# Mutating a nanobody against a Parcubacteria acylphosphatase

The starting design is a 118-residue nanobody (VHH) that sits on a patch of an acylphosphatase from the Parcubacteria group.

Target sequence: MERMFFRVIGLVQGVFFRESARTVAKSLGITGFVRNDADGSVVITAEGNGEALQKLEEWCKKGTEWSRVDRVESRKDTATGEFTGFEIR

Starting nanobody: EVQLVESGGGLVQPGGSLRLSCTASGMIDGESIMGWYRQAPGNQRELAATITRGGSIKYADSVKGRFTISRDKNTVYLQMNSLKPEDTAVYYCHLAVAGEDGTIEEYWGQGTQVTVSS

A model of the two together, with the target as the first chain:
């Protein structure tokens, strides 16, 4: 089990990014959460297998039909196993 | 129940202007995106312009600089300037809202014809 942090930068708030990210994460068996950050970005903390996390990251680079994703920053963290589902915060 | 009421289409000469409007009838309490899609004969429906509740805007490359989208609560407007024959299409108002279970619910207007012809 691995853990990743993603920061998604661009026109990404108010475009259903969090809702769509949750749907994708759940389909991949990923746990964690997604939230809007005060700087206009969307941030994700995600735990799952490496292939699933890579697929989630690739989805984040595309976003929703209404978004414009300029950049995705990522960081590998130590997995904790603390999450039981994937939620919007 | 949400319904979309569109107006403003018609026939205009190349270089002319039209203004479309669309009002969503119903309560929209949260994140929502309104906009305009268009479909020319023989083509797929394509995004022309969208605007979020917070005012963030996305345009198709083919209309940038000529079309201006704006929004006042549940009413969205599309000002179409410098119209070209290629802009001839049925224009559909579109609304996307968050559903109660976190899904995205989408609504479409009946469409309004815009014809640009000499």
């Amino acid at each position: 089990m691995e853990r990743m942090f993603f920061r998604v930068i661009g026109l990404v708030q108010g475009v259903f990014f969090r809702e769509s990210a949750r749907t994708v994460a759940k389909s991949l068996g990923i746990t964690g959460f997604v939230r809007n950050d005060a700087d206009g970005s969307v941030v994700i903390t995600a735990e799952g297998n490496g292939e699933a996390l890579q697929k989630l990251e690739e989805w984040c680079k595309k976003g929703t039909e209404w978004s414009r994703v300029d950049r995705v920053e990522s960081r590998k963290d130590t997995a904790t196993g603390e999450f039981t589902g994937f939620e919007i915060r | 129940e949400v319904q979309l009421v569109e107006s403003g289409g018609g026939l205009v000469q190349p270089g002319g202007s039209l203004r479309l409007s669309c009002t969503a009838s119903g309560m929209i309490d949260g994140e929502s995106i309104m906009g305009w899609y268009r479909q020319a004969p023989g083509n797929q429906r394509e995004l022309a312009a969208t605007i979020t509740r917070g005012g963030s805007i996305k345009y198709a490359d083919s209309v940038k600089g000529r079309f201006t989208i704006s929004r006042d609560k549940n009413t969205v407007y599309l000002q179409m300037n410098s119209l070209k024959p290629e802009d001839t299409a049925v224009y559909y108002c579109h609304l996307a809202v968050a559903g109660e279970d976190g899904t995205i619910e989408e609504y479409w207007g009946q469409g309004t014809q815009v014809t640009v012809s000499s």

Numbering runs sequentially along each chain rather than following an antibody scheme. All structures and binding effects here are computed, not measured in a lab.

The nanobody's Ile33 (CDR1), Ala96 and Ile104 (CDR3) each pack against the target's Phe16 and Trp66. Its Glu31 also touches Phe16, while Thr50, Lys58, His94 and Glu106 surround Trp66. Framework Tyr37 hydrogen-bonds to the target's Glu65, and Ser56 in CDR2 rests on the target's Leu11.

Each design is compared with the reference, meaning the best one so far.

## Design 1: I57V and A96Y

With I57V and A96Y, predicted binding goes down. The binder's Ile57 only grazes the target's Leu11, whereas Ala96 lies against Phe16 and Trp66. The variant has no reliable pose. Tyrosine may be too big for the alanine's space, but the pair doesn't isolate that effect, and both mutations are dropped.

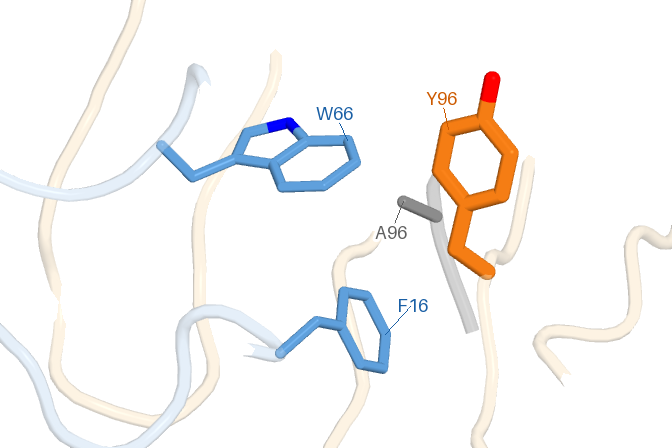
A96Y beside target Phe16 and Trp66, with the old side chain gray, the new one orange and target residues blue. Throughout, dashed lines are the polar contacts of just the one model drawn; the discussion ignores those that don't recur across predictions.

## Design 2: G102D and E106F

G102D with E106F is expected to come out level with the reference. In CDR3, Asp102 gains a salt bridge to the target's Arg22 and contact with Ile88. Phe106 stays on the target's Trp66 and removes a negative charge near Glu65. However, the binder's His94 and Ile104 lose Trp66, perhaps cancelling those gains. Neither mutation is kept.

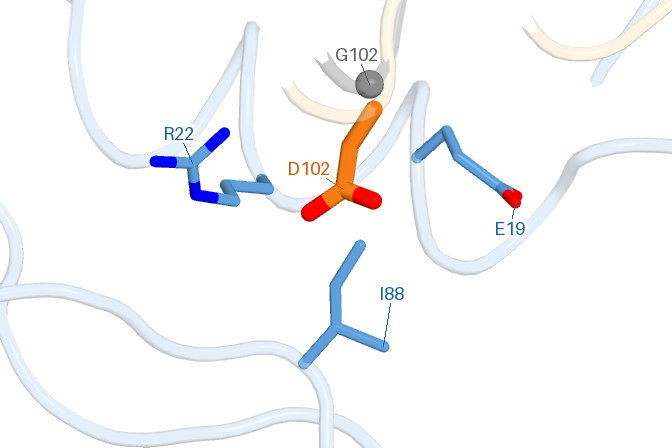
G102D with target Glu19, Arg22 and Ile88.

## Design 3: A98L

For A98L, modelled binding improves. Ala98 in CDR3 hardly reaches the target's Phe16, while the longer leucine packs against Glu19 on the helix. That added coverage apparently outweighs the binder's Thr50 losing Trp66 and its Glu31 coming near the like-charged Glu19. This becomes the reference.

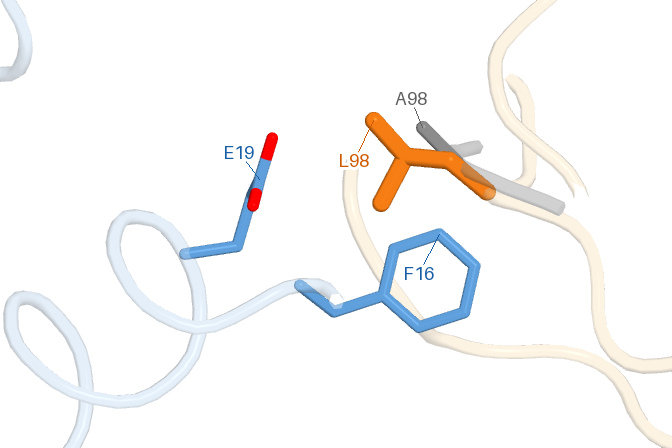
A98L with target Phe16 and Glu19.

## Design 4: I33Y and V97I

I33Y and V97I together send predicted binding sharply down. In the reference, the binder's Ile33 fits against the target's Val15, Phe16 and Trp66, while Val97 just brushes Phe16. No dependable pose emerges for the variant. I suspect the tyrosine crowds the centre of the interface, though V97I could contribute. Both are discarded.

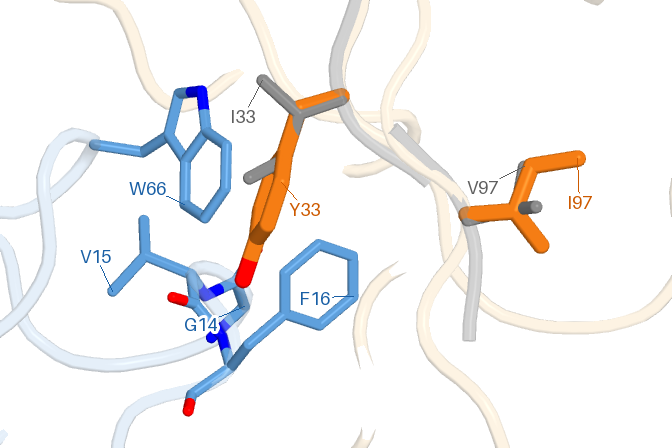
I33Y and V97I laid onto the earlier design's pose, with target Gly14, Val15, Phe16 and Trp66.

## Design 5: T52R

T52R should fall far behind the reference in predicted binding. Thr52 in CDR2 makes only glancing contact with the target's Gly14 and Val15, and with arginine the complex can't be placed with confidence. A long, charged side chain probably finds neither room nor a partner against this loop. Thr52 stays.

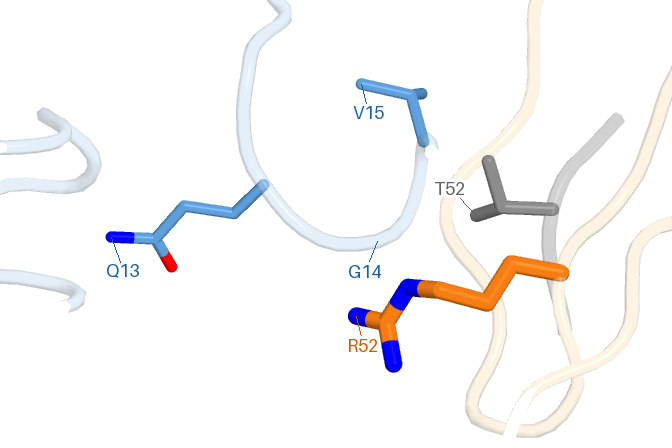
T52R with target Gln13, Gly14 and Val15.

## Design 6: K58L

With K58L, computed binding is essentially unchanged. Lys58 in CDR2 hydrogen-bonds to the backbone of the target's Glu65 and Ser67. Leucine can't do that, but it packs on Trp66, and the binder's Thr50 regains that ring too. This looks like an even trade of polar for hydrophobic contact, and the reference keeps lysine.

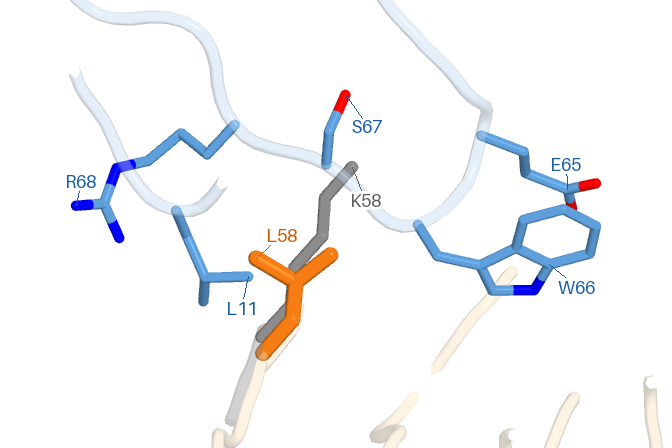
K58L with target Leu11, Glu65, Trp66, Ser67 and Arg68.

## Design 7: L98P

For L98P, the predicted direction is downward. The binder's Leu98 reaches the target's Glu19, whereas proline packs on Phe16 instead. Like the original alanine, it seems too short to cover Glu19, and its ring may also constrain CDR3. Leucine stays.

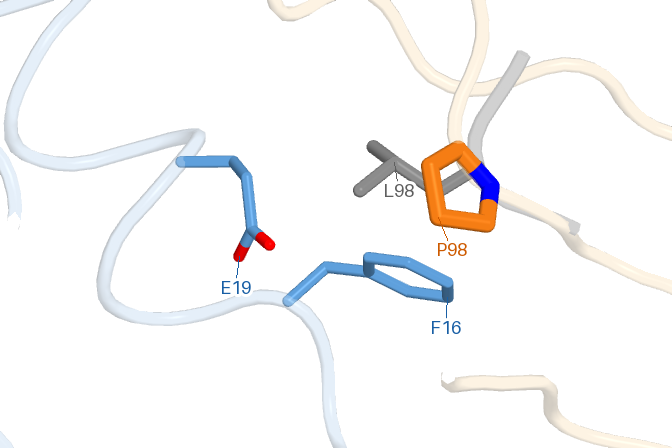
L98P with target Phe16 and Glu19.

## Design 8: I104Y

I104Y is expected to bind less well than the reference. Tyrosine at this CDR3 position touches the same target residues as isoleucine, Phe16 and Trp66. Around it, the binder's Thr50 gains Trp66 and Glu106 loses it. The bigger ring may disturb the packing, although the contacts don't clearly explain the drop. Ile104 is retained.

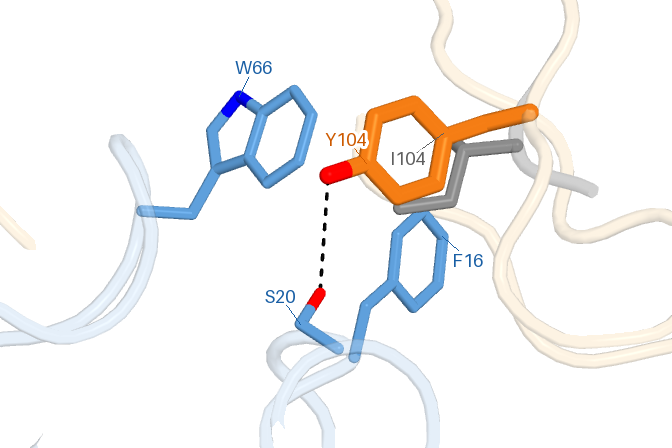
I104Y with target Phe16, Ser20 and Trp66.

## Design 9: S56G

S56G improves predicted binding. The binder's Ser56 packs on the target's Leu11, and glycine scarcely touches it, so no new contact accounts for the gain. Removing the side chain may relieve crowding, or CDR2 may prefer a backbone shape that comes easily to glycine. The reference now carries A98L and S56G.

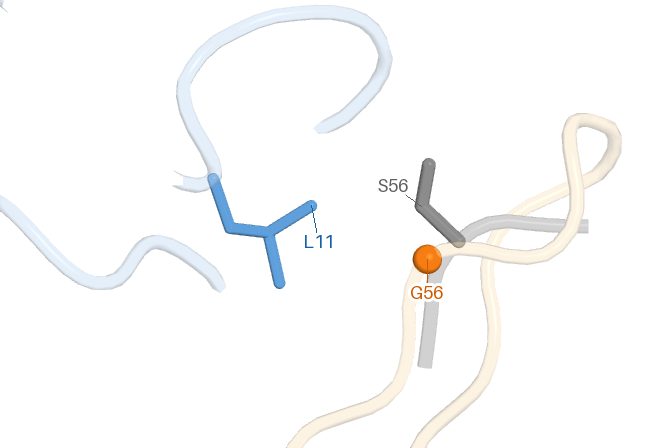
S56G with target Leu11.

## Design 10: E31L and E106D

E31L plus E106D brings a steep fall in modelled binding. The binder's Leu31 covers the target's Gly14 and Phe16 as glutamate does, but can't form side-chain hydrogen bonds. Asp106, one carbon shorter than glutamate, almost loses touch with the target's Trp66. Either change could be responsible, and both glutamates stay.

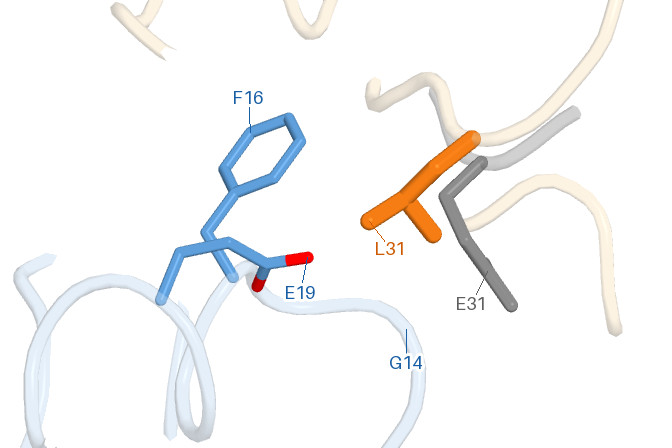
E31L with target Gly14, Phe16 and Glu19.

## Design 11: A96V

A96V is predicted to finish behind the reference. Valine still contacts the target's Phe16 and Trp66, but a hydrogen bond from the binder's Tyr37 to Trp66 disappears. Two extra methyl groups may be enough to nudge the tryptophan out of position. Ala96 stays.

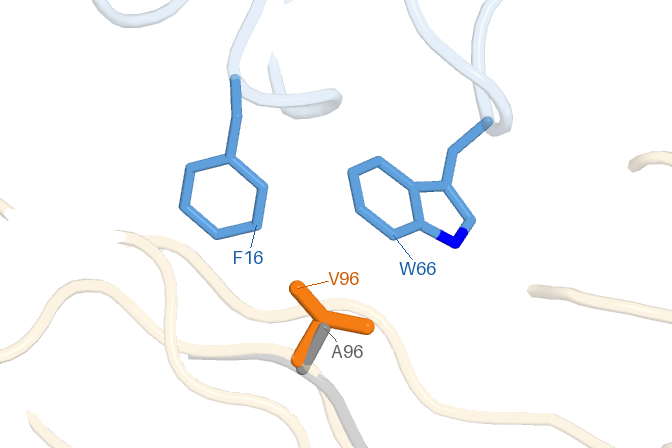
A96V with target Phe16 and Trp66.

## Design 12: G56L

With G56L, computed binding deteriorates. Leucine restores packing on the target's Leu11, an appealing hydrophobic match. But the binder's Ala96 loses Phe16 and its Glu106 loses Trp66, suggesting that bulk at this edge shifts the nanobody off its central contacts. Glycine is kept.

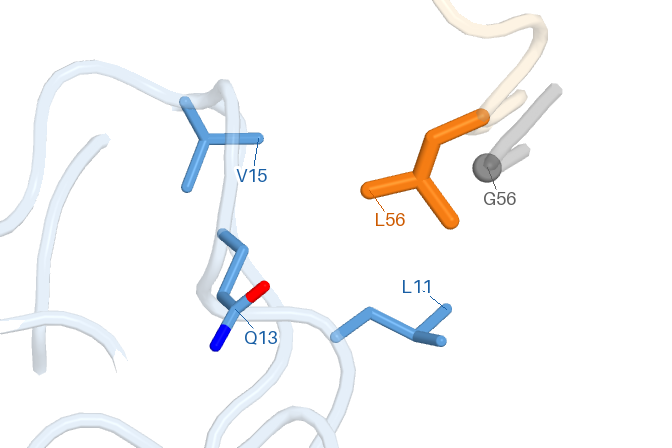
G56L with target Leu11, Gln13 and Val15.

## Design 13: A96S

A96S takes predicted binding a long way down. The binder's Ser96 keeps the target's Phe16 but loses Trp66, as does Glu106. A hydroxyl is probably costly to bury between two aromatic rings. Taken with valine, this suggests the position needs something both small and nonpolar, so alanine remains.

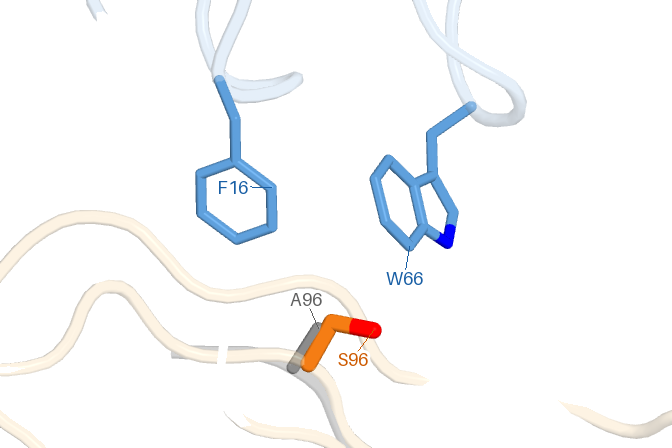
A96S with target Phe16 and Trp66.

## Design 14: G56D

G56D should trail the reference in modelled binding. The binder's Asp56 packs on the target's Leu11, which offers nothing to its charge. Serine, leucine and aspartate all make this contact and all fare worse than glycine, so having a side chain at all seems to be the problem. Gly56 stays.

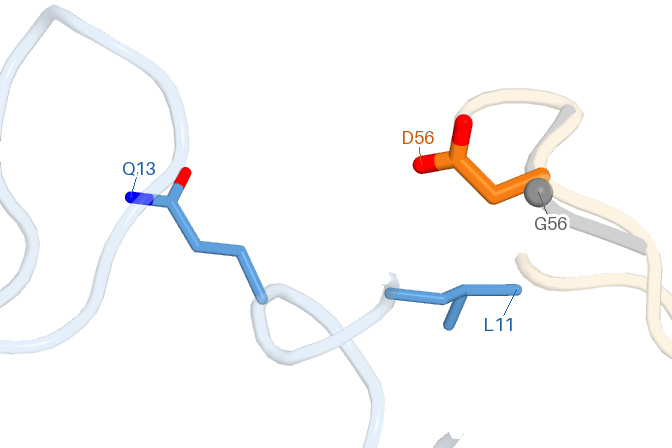
G56D with target Leu11 and Gln13.

## Design 15: S32N and I33V

For S32N with I33V, predicted binding improves. In CDR1, Asn32 only skims the target's Gly14 and Phe16, as serine does, and Val33 keeps isoleucine's contacts with Val15, Phe16 and Trp66. Next door, the binder's Glu31 gains hydrogen bonds to the backbone of Val15 and Phe16. The pair may let CDR1 settle closer, though neither mutation can be credited alone. Both join the reference.

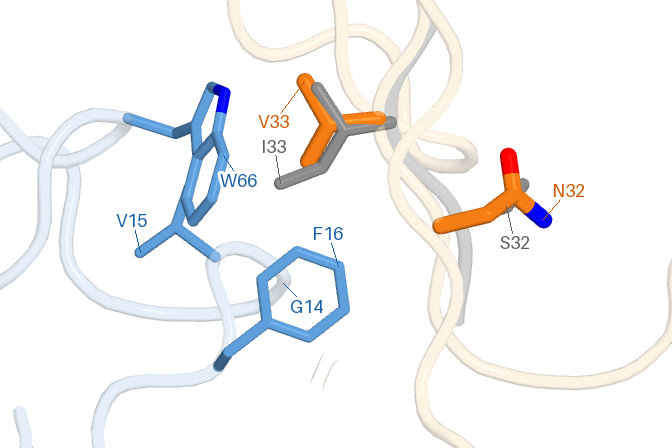
I33V and S32N with target Gly14, Val15, Phe16 and Trp66.

## Design 16: I57T and T103S

I57T and T103S leave predicted binding about where it is. The binder's position 57 grazes the target's Leu11 and Arg68 with either side chain, and position 103 in CDR3 has no consistent contact before or after. Both seem peripheral, and neither mutation is adopted.

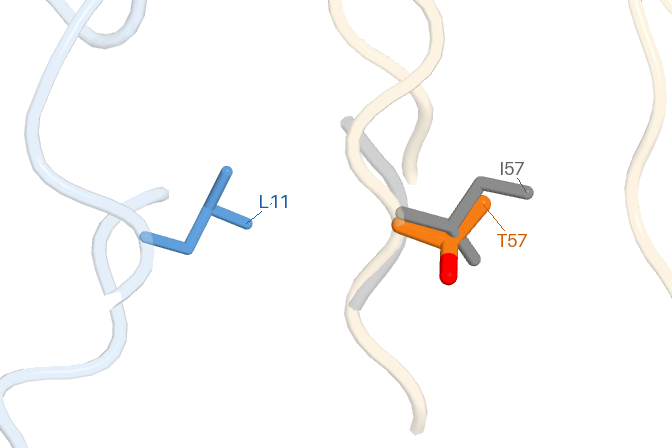
I57T with target Leu11.

## Design 17: E100D

E100D is expected to tie with the reference. Neither acid at this CDR3 position holds a contact with the target. Elsewhere, the binder's Glu31 is no longer near the like-charged Glu19 and its Thr50 loses Trp66, with no apparent net effect. Glu100 stays.

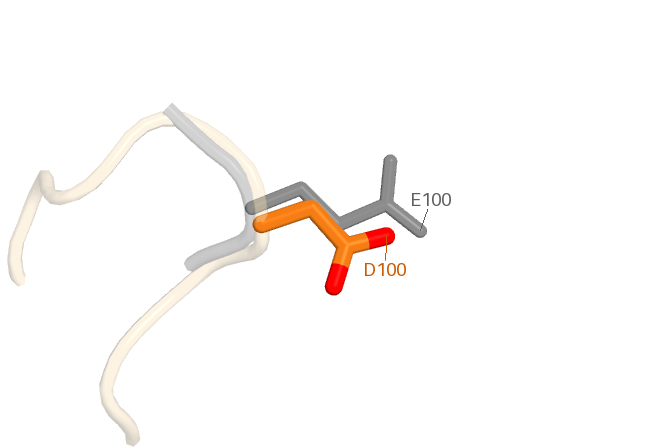
E100D, with no target residue close enough to draw.

## Design 18: I57T

With I57T alone, modelled binding holds roughly steady. Threonine, like isoleucine, only brushes the target's Leu11 and Arg68. This agrees with design 16 and suggests the interface gains little from a hydrophobic side chain here. The reference keeps Ile57.

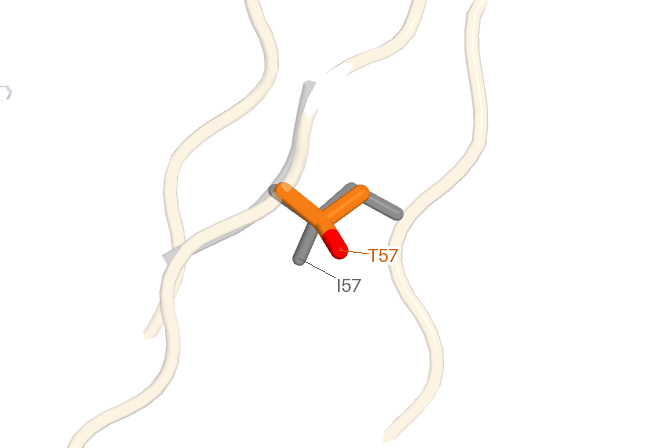
I57T, with no target residue near enough to show.

## Design 19: D29F

D29F produces no clear movement in predicted binding. Neither aspartate nor phenylalanine at this CDR1 position makes lasting contact with the target, which probably explains why such a large chemical change matters so little. It isn't carried forward.

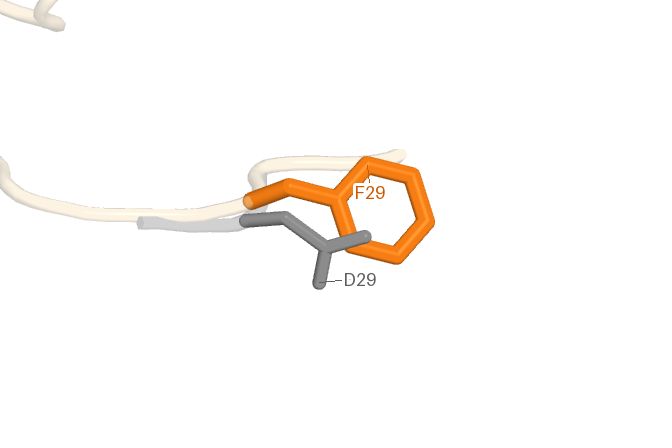
D29F, with no target residue within drawing range.

## The resulting nanobody

The best overall is design 15, which carries S32N, I33V, S56G and A98L. It has a confidently modelled interface and is predicted to bind far better than the start.

Final sequence: EVQLVESGGGLVQPGGSLRLSCTASGMIDGENVMGWYRQAPGNQRELAATITRGGGIKYADSVKGRFTISRDKNTVYLQMNSLKPEDTAVYYCHLAVLGEDGTIEEYWGQGTQVTVSS

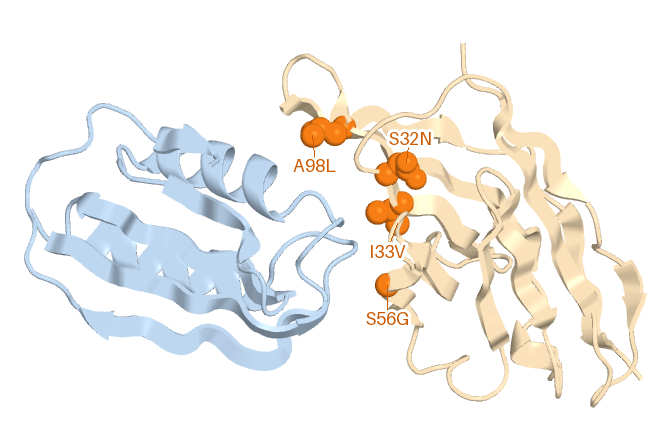
The whole final complex, with the target pale blue, the binder pale orange and side chains that differ from the start as orange spheres.

## What this target wants

The predictions favor a close nonpolar fit around the target's Phe16 and Trp66. On the binder, that means alanine at 96, a modest aliphatic residue at 33 (valine, alongside Asn32) and isoleucine at 104, with Thr50, His94 and Glu106 also packing on Trp66. Leucine at 98 extends the coverage to the target's Glu19, and glycine is preferred at 56, facing Leu11.

Polar contacts border this core. In the final model, the binder's Glu31 hydrogen-bonds to the backbone of the target's Val15 and Phe16 and forms a salt bridge with Arg18. Its Tyr37 bonds to Glu65 and Trp66. Its Lys58 bonds to the backbone of Glu65 and Ser67, though leucine does about as well there.

The predictions argue against bulk or polarity at binder position 96, a side chain at 56, arginine at 52, proline at 98 and tyrosine at 104. Tyrosine at 33 and the loss of either Glu31 or Glu106 deserve caution, although they appear only in paired mutations. Positions 29, 57, 100 and 103 tolerate the substitutions tried, with no predicted gain.